Q: The target is a bacterial Trigger factor ribosome-binding domain-containing protein.

Target sequence: MIDIEFKLNGRKVRPNDIANELERAMLKQVQDNIAEKLRGIRDPETGEAPKVTVKGRGLNDLSFEVSGSEALVAEVKRRLS

Starting nanobody, numbered sequentially along its chain: QVQLVESGGGLVQPGRSLRLSCAASGYTISTNISAWYRQAPGKQRELVASIFTNGGSAYADSVKGRFTISRDNGKNTVYLQMNSLKPEDTAVYYCNVHFGKYWGQGTQVTVSS

Predicted structure:
């Protein structure tokens, strides 16, 4: 399973911990969208599924980063573009 | 090149309706989340409504029951139907796709008597 972590204002959060209903629904959908787009991908050097961090100050300022081999990073960026 | 072009804004009296459109080119909007944000003078940009890839939607409390977000995948366009407009809805409305990545330039909505 792909590992997706959220950091808002530098703090790790989980969508279910967000009190605002709209924001929670949005983050859950961001999570689901990324998971769907990265289904089945594995790092060709390690065999591991991607670990993706979604970060920003709020929902209108989200970016992502992924760690792994150069090949994995390039493919993740392509799929999430 | 991705472009989002908003239209449909204007000056209307309280209680009236407007329909905003966001036409996308260079990106298939059905593959990601679309949203409408708004920003009133002196205020932070706020999320108003989102429509998800599965067709589900979510709304800010301040607009629930009055605004409806929808998407026409064939026209690659997202809409915001705004009913029962109030002066507090006055803002520039921005279309966003891909959770903050792609933005339009905005369309002004002014609700004033």
């Amino acid at each position: 399973m792909i590992d997706i972590e959220f950091k808002l204002n530098g703090r790790k959060v989980r969508p279910n911990d967000i009190a605002n209903e709209l924001e929670r629904a949005m983050l859950k959908q961001v999570q689901d969208n990324i998971a769907e787009k990265l289904r089945g991908i594995r790092d060709p050097e390690t065999g591991e599924a991607p670990k993706v961090t979604v970060k920003g100050r709020g929902l209108n300022d989200l970016s992502f980063e992924v760690s792994g081999s150069e090949a994995l990073v390039a493919e993740v960026k392509r799929r999430l573009s | 090149q991705v472009q989002l072009v908003e239209s449909g804004g204007g000056l209307v009296q309280p209680g009236r309706s407007l329909r905003l459109s966001c036409a996308a080119s260079g990106y298939t909007i059905s593959t990601n989340i679309s949203a409408w944000y708004r920003q009133a003078p002196g205020k932070q940009r706020e999320l108003v409504a989102s429509i998800f890839t599965n067709g589900g939607s979510a709304y800010a409390d301040s607009v629930k029951g009055r605004f409806t977000i929808s998407r026409d995948n064939g026209k690659n366009t997202v809409y915001l139907q705004m009913n029962s407009l109030k002066p507090e809805d006055t803002a520039v409305y921005y279309c966003n796709v891909h959770f903050g990545k792609y933005w339009g330039q905005g369309t002004q909505v002014t609700v004033s008597s």

A: All structures and binding outcomes here are computed predictions, not measurements.

Q: The first mutant changes the binder's Ile33 to Pro and Ser57 to Thr. Which way does predicted affinity shift?

A: Downward. Ile33, in CDR1, rests against the target's helical Met26, Gln29 and Val30, while Ser57 in CDR2 has no consistent partner. The mutant cannot be placed reliably on the target. Proline may remove useful hydrophobic contact and strain the backbone, though the two replacements are not separated.

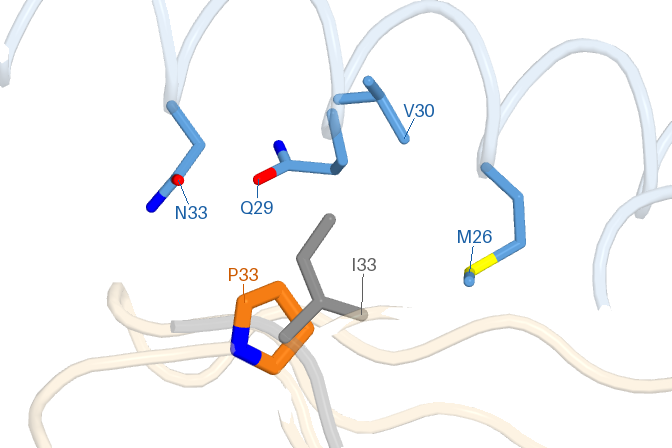
Ile33 to Pro near target Met26, Gln29, Val30 and Asn33, with the old side chain gray, the new one orange and target residues blue. The close-ups each come from a single predicted structure, whose polar contacts are dashed; only those that persist from model to model count as bonds in the text.

Q: Do Thr31 to Tyr and Lys101 to Asn leave predicted binding better or worse than the running best, still the starting design?

A: Worse. Thr31 in CDR1 hydrogen-bonds through its backbone to the target's Asn33 and Lys37, and Lys101 in CDR3 only grazes the target's Leu80 and Ser81. Again no dependable binding arrangement emerges. A bulky ring may be hard to fit where the backbone approaches the helix so closely.

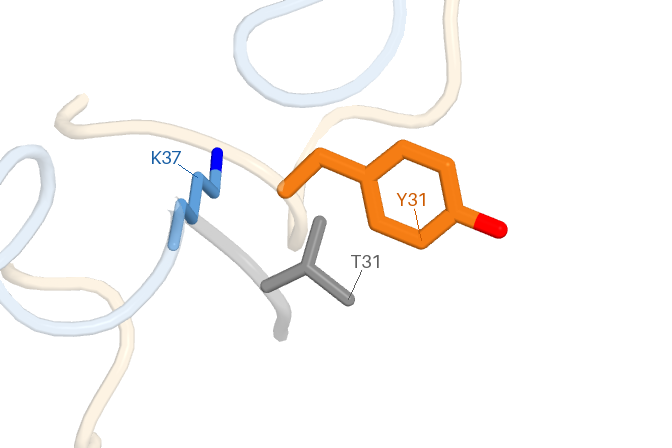
Thr31 to Tyr beside target Lys37.

Q: Rate Thr31 to Gly with Phe52 to Gly: helps, hurts or neutral?

A: It helps predicted binding, and this mutant becomes the running best. Gly31 keeps the backbone bond to target Asn33, while binder Asn32 takes over bonding to Lys37. In CDR2, Phe52 lies against target Ala25 and Gln29, whereas glycine just brushes Gln29. Binder Ile33 gains contact with target Asn33, and binder Ser50 with Met26. Removing bulk may let both loops settle against the helix.

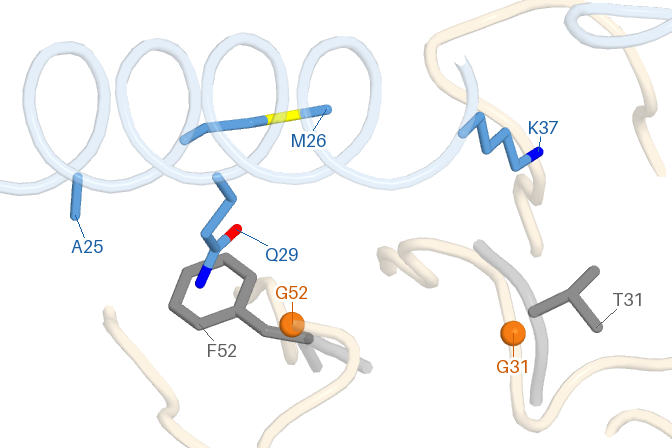
Thr31 to Gly and Phe52 to Gly with target Ala25, Met26, Gln29 and Lys37.

Q: Do Tyr59 to Leu and Lys101 to Leu make the binder less effective in the model?

A: Yes, less effective. Binder position 59, in CDR2, skims target Leu22 with either side chain. Leu101 loses lysine's faint touch on target Ser81, which binder His98 now contacts. Neither leucine finds a hydrophobic partner to bury itself against, but these small changes do not clearly explain the drop.

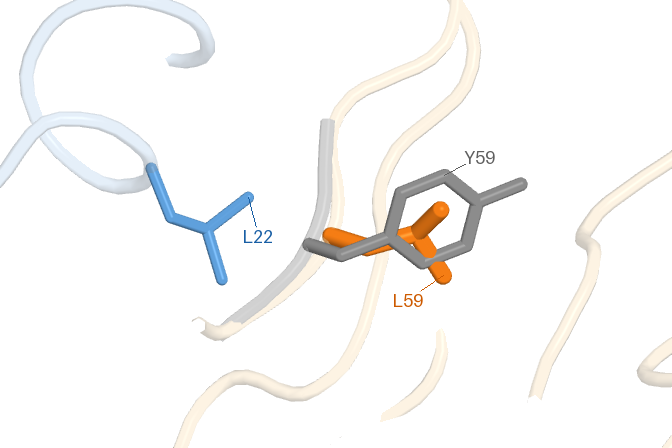
Tyr59 to Leu near target Leu22.

Q: Suppose Ala58 to Phe and Gly100 to Leu go in. What happens to binding?

A: Predicted binding decreases. Ala58 in CDR2 lightly touches target Leu22 and Ala25, while phenylalanine leans on Ala25 and Gln29. In CDR3, Gly100 is at the fringe of target Asn60, and leucine reaches Ser81 instead. More contact brings no benefit here, perhaps because the ring crowds the helix, though either replacement could be responsible.

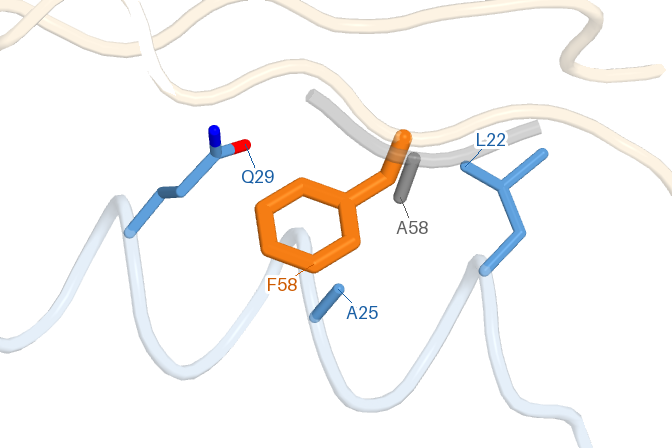
Ala58 to Phe with target Leu22, Ala25 and Gln29.

Q: Is it true that Ser50 to Asn and Tyr59 to Ser would leave binding unaffected?

A: No, it is expected to drop. Asn50 in CDR2 preserves serine's contact with target Met26 and its hydrogen bond to Gln29, and Ser59 stays marginal to Leu22. Binder Ile33 even gains contact with target Met26, as Phe99 does with Ile34. The contacts leave this loss unexplained.

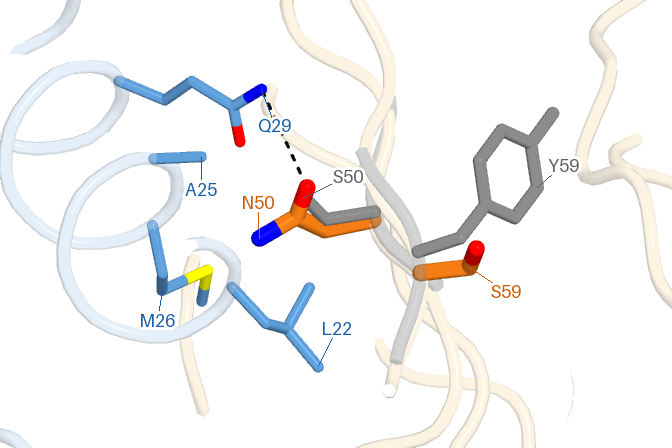
Ser50 to Asn and Tyr59 to Ser with target Leu22, Ala25, Met26 and Gln29.

Q: Predict the direction in which Ile33 to Thr and Gly52 to Leu shift affinity.

A: Sharply downward in the prediction. In the running best, Ile33 covers target Gln29, Val30 and Asn33, with Gly52 just beside Gln29. The mutant has no trustworthy docked position. Threonine offers less hydrophobic surface and leucine refills the space glycine opens, so both plausibly contribute.

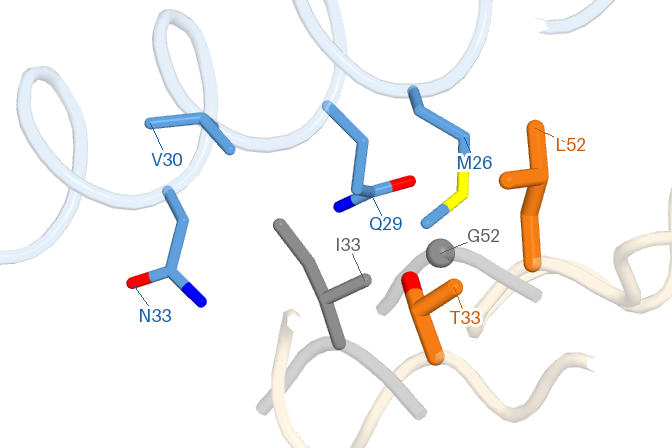
Ile33 to Thr and Gly52 to Leu near target Met26, Gln29, Val30 and Asn33.

Q: Pair Ile33 to Thr with Ser50 to Asn instead. Better or worse than the running best?

A: Predicted binding is worse. Thr33 keeps target Gln29 but lets go of Val30 and Asn33. Asn50 still meets Met26 but loses the hydrogen bond to Gln29, and new contact between binder Ala58 and target Leu22 does not compensate. Isoleucine's larger nonpolar side chain seems better suited to the surface around Val30.

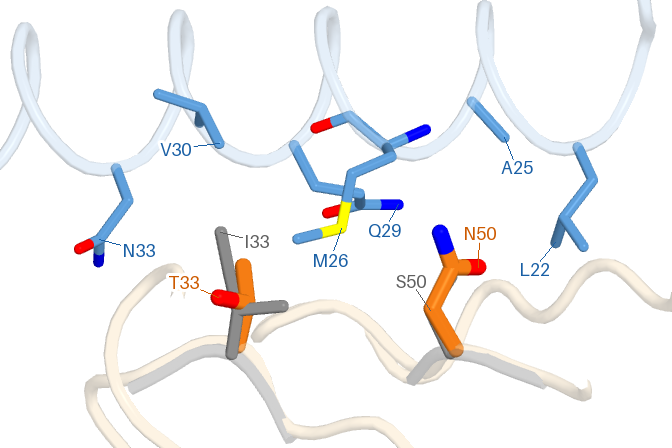
Ser50 to Asn and Ile33 to Thr with target Leu22, Met26, Gln29, Val30 and Asn33.

Q: How do Gly52 to Asn and Asn96 to Phe rate?

A: They hurt predicted binding badly. Asn52 presses on target Gln29. In CDR3, Asn96 hardly reaches target Met26, and phenylalanine lies against Asn60 instead. Binder His98 picks up Met26 and Phe99 picks up Ile34, but His98 loses its hydrogen bond to the target's Leu80 backbone. The added bulk may push CDR3 out of position.

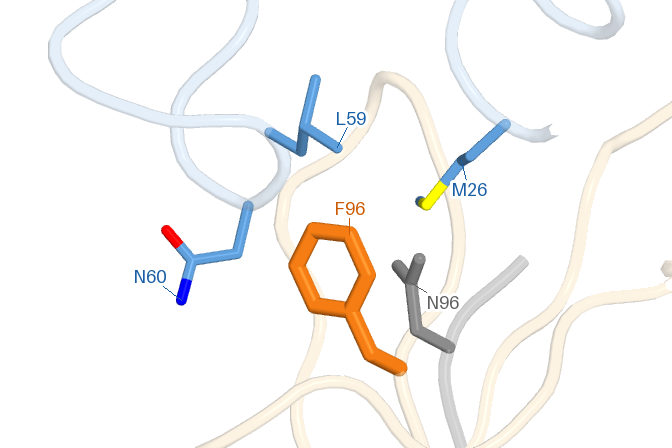
Asn96 to Phe with target Met26, Leu59 and Asn60.

Q: Do Asn32 to Ser and Tyr59 to Ser make the binder less effective?

A: No, it is predicted to be about equally effective, so the running best stays. Ser32 gives up asparagine's hydrogen bond to target Lys37 and only grazes Asn33, but the binder's Gly31 backbone bonds to Lys37, possibly compensating. Ser59 still skims target Leu22. Its apparent tolerance here points toward Asn50 as the liability in their earlier pairing.

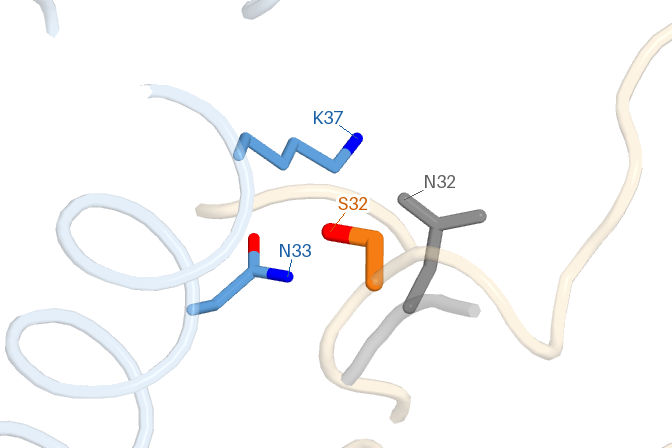
Asn32 to Ser near target Asn33 and Lys37.

Q: What happens to binding with Ile51 to Tyr and Gly56 to His?

A: Predicted binding stays put, and neither is kept. Both positions are in CDR2. Residue 51 remains peripheral to target Gln29, and residue 56 bonds to Gln29 through its backbone, which histidine can do as well as glycine. Binder Ser50 loses contact with target Met26 at no evident net cost.

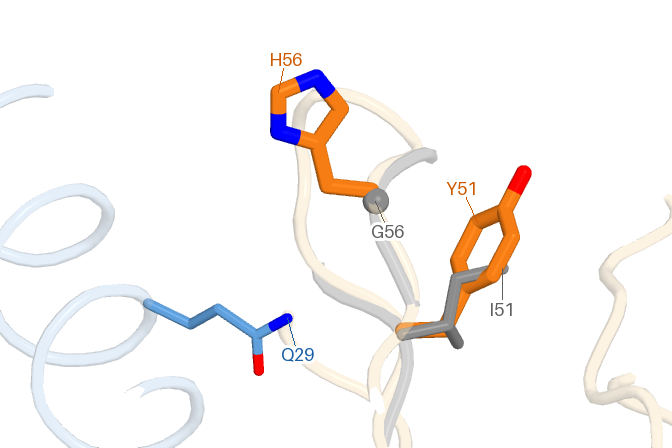
Gly56 to His and Ile51 to Tyr beside target Gln29.

Q: Would Ile51 to Tyr with Lys101 to Leu leave binding unaffected?

A: No, the model has it dropping. Tyr51 again scarcely meets target Gln29, and Leu101 loses the light touch on Ser81. Binder Thr53 gains contact with target Asn33, and His98 with Ser81. Since Tyr51 appears in a neutral mutant and Leu101 in two weaker ones, leucine is the likelier cause, perhaps as a nonpolar group left without a partner.

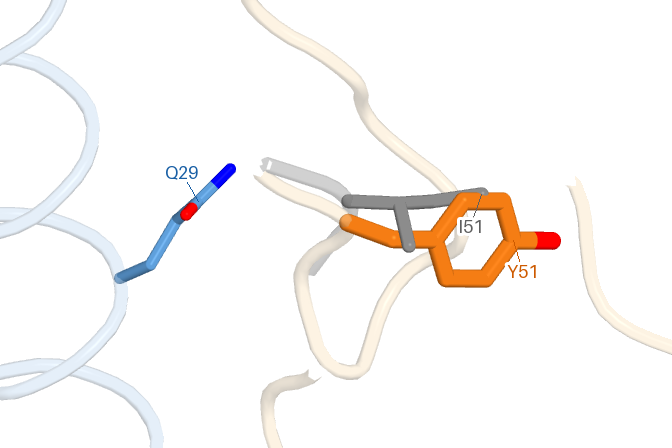
Ile51 to Tyr beside target Gln29.

Q: Which way do Gly56 to Arg and Ala58 to Ser move affinity?

A: Downward; affinity likely drops. Arg56 retains the backbone bond to target Gln29, and Ser58, like alanine, only brushes Leu22 and Ala25. Binder Ser50 loses Met26, but that also happens in the neutral His56 mutant. A polar hydroxyl may suit this nonpolar patch poorly, though the contacts do not settle it.

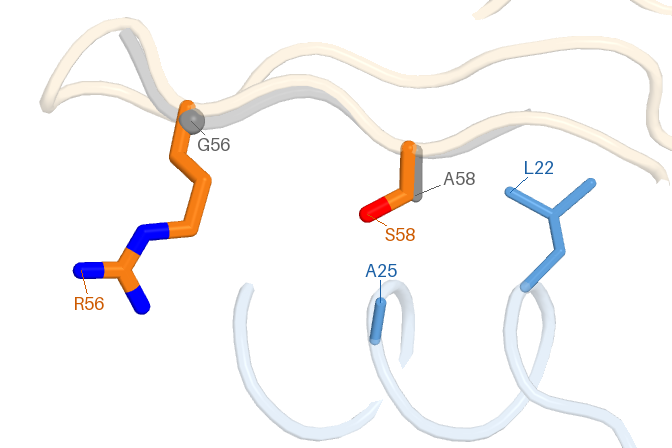
Ala58 to Ser and Gly56 to Arg with target Leu22 and Ala25.

Q: Do Gly52 to Ile and Thr53 to Val leave binding better or worse than the running best?

A: Far worse, by prediction. Beforehand, these CDR2 residues sit lightly along the target helix, Gly52 by Gln29 and Thr53 by Asn33 and Glu36. Afterward, the complex is too uncertain to read. Valine removes a hydroxyl near polar residues, and isoleucine adds branched bulk where leucine and asparagine also accompany large losses.

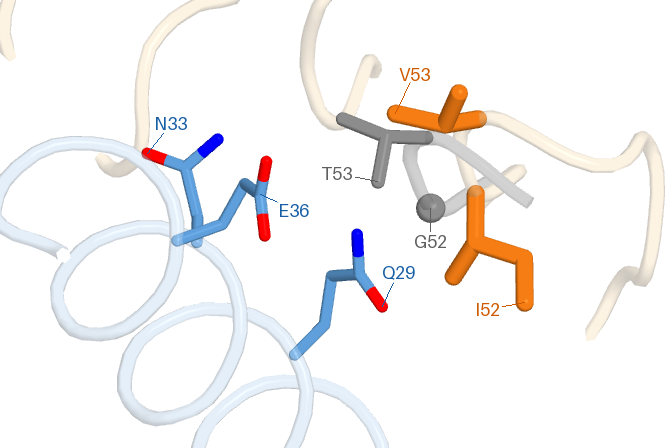
Thr53 to Val and Gly52 to Ile near target Gln29, Asn33 and Glu36.

Q: Rate Gly52 to Tyr with Asn96 to Asp.

A: It hurts predicted binding. Tyr52 lies on target Gln29, but binder Ser50 and Gly56 lose their hydrogen bonds to that residue, and Ser50 loses Met26. Asp96 trades a faint contact with target Met26 for one with Leu59. Binder Phe99 gains a backbone bond with target Leu62 and contact with Phe64, evidently not enough. The ring may wedge CDR2 away from the helix.

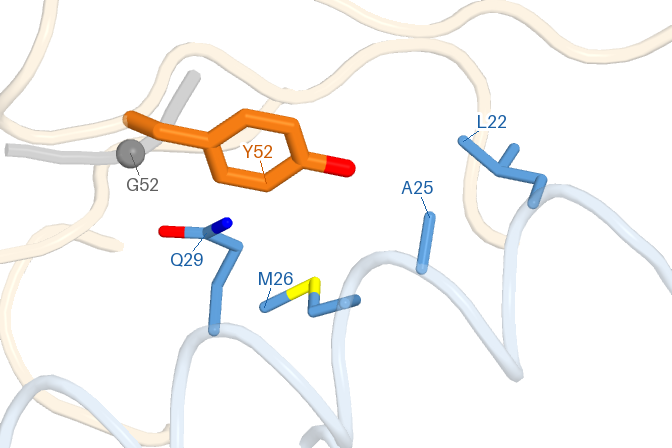
Gly52 to Tyr with target Leu22, Ala25, Met26 and Gln29.

Q: Do Ile51 to Gln and His98 to Asn render the binder less effective?

A: No, more effective in the model, and both carry forward into a new running best. Gln51 remains marginal to target Gln29. Asn98 keeps histidine's hydrogen bond to the target's Leu80 backbone and adds one to Lys37, while binder Phe99 gains contact with Ile34. An amide can donate and accept hydrogen bonds at once, so Asn98 is the likelier contributor, though it is not tested alone.

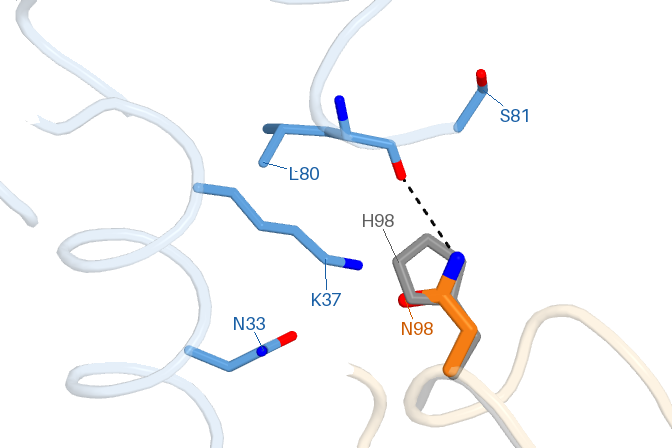
His98 to Asn with target Asn33, Lys37, Leu80 and Ser81.

Q: Now introduce Gly100 to Leu and Tyr102 to Arg. What happens to binding?

A: Predicted binding increases, making this the running best. Gly100 has no stable partner at this stage, whereas leucine nestles against Phe64 on a target strand, a good hydrophobic match. CDR3 position 102 stays out of contact either way. Binder Tyr37, Phe99 and Lys101 gain contact with target Leu59, Leu62 and Asp61, respectively, although binder Tyr27 loses its bond to the Ser81 backbone. In the weaker Phe58 mutant Leu100 meets Ser81 instead, so its value seems to depend on context.

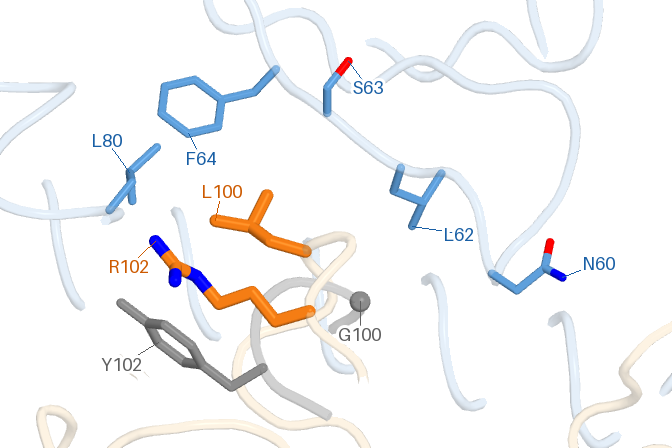
Gly100 to Leu and Tyr102 to Arg with target Asn60, Leu62, Ser63, Phe64 and Leu80.

Q: Is it true that Tyr27 to Val and Lys101 to Ser would leave binding unaffected?

A: No, predicted binding rises, and both are kept. In CDR1, Val27 drops tyrosine's slight contacts with target Lys37 and Ser81. Ser101 gives up lysine's salt bridge to target Asp61 but stays against that residue, hydrogen-bonds to the Asn60 backbone and pairs backbone to backbone with Leu62. A short polar side chain may let CDR3 lie closer along this target loop.

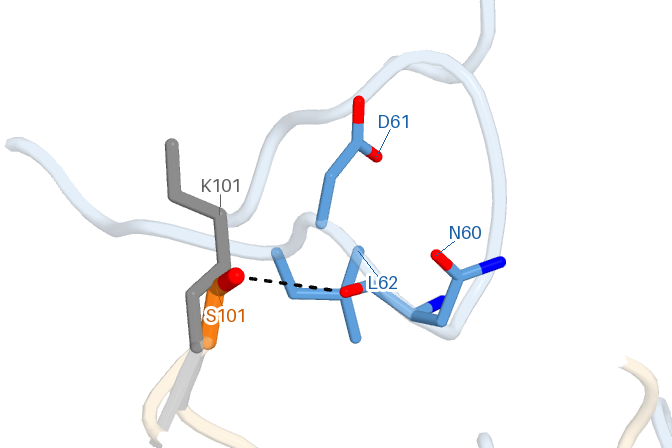
Lys101 to Ser with target Asn60, Asp61 and Leu62.

Q: Which design is best overall?

A: This last mutant, predicted to bind far better than the start and with a confidently modelled interface. It carries Val27, Gly31, Gln51, Gly52, Asn98, Leu100, Ser101 and Arg102.

Final sequence: QVQLVESGGGLVQPGRSLRLSCAASGVTISGNISAWYRQAPGKQRELVASQGTNGGSAYADSVKGRFTISRDNGKNTVYLQMNSLKPEDTAVYYCNVNFLSRWGQGTQVTVSS

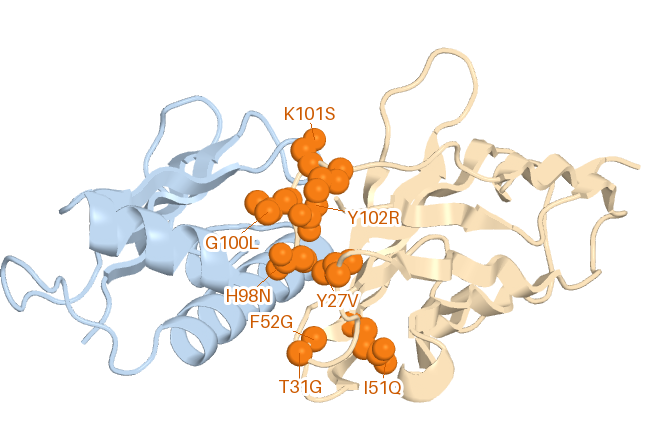
The final complex, with the target pale blue, the binder pale orange and side chains that differ from the start as orange spheres.

Q: What does this target want from a binder?

A: Along the target helix, the predictions favor a close fit: glycine at binder positions 31 and 52, hydrophobic Ile33 over target Val30, and small, polar Ser50 bonding to Gln29 alongside the Gly56 backbone. In CDR3 they favor an amide at 98 bridging target Lys37 and Leu80, hydrophobic Phe99 against Val30, Ile34 and Leu62, Leu100 against Phe64, and a small hydroxyl at 101 beside the Asn60 to Leu62 loop.

Framework residues, unchanged throughout, complete the modelled interface. Binder Tyr37 and Trp103 meet the target loop around Asn60, Leu47 covers target Leu22 and Met26, and Lys64 forms a salt bridge with target Glu21.

The predictions disfavor larger residues at binder position 52, proline or threonine at 33, asparagine at 50 and leucine at 101. Because every mutant carries two replacements, these preferences are inferences from pairs.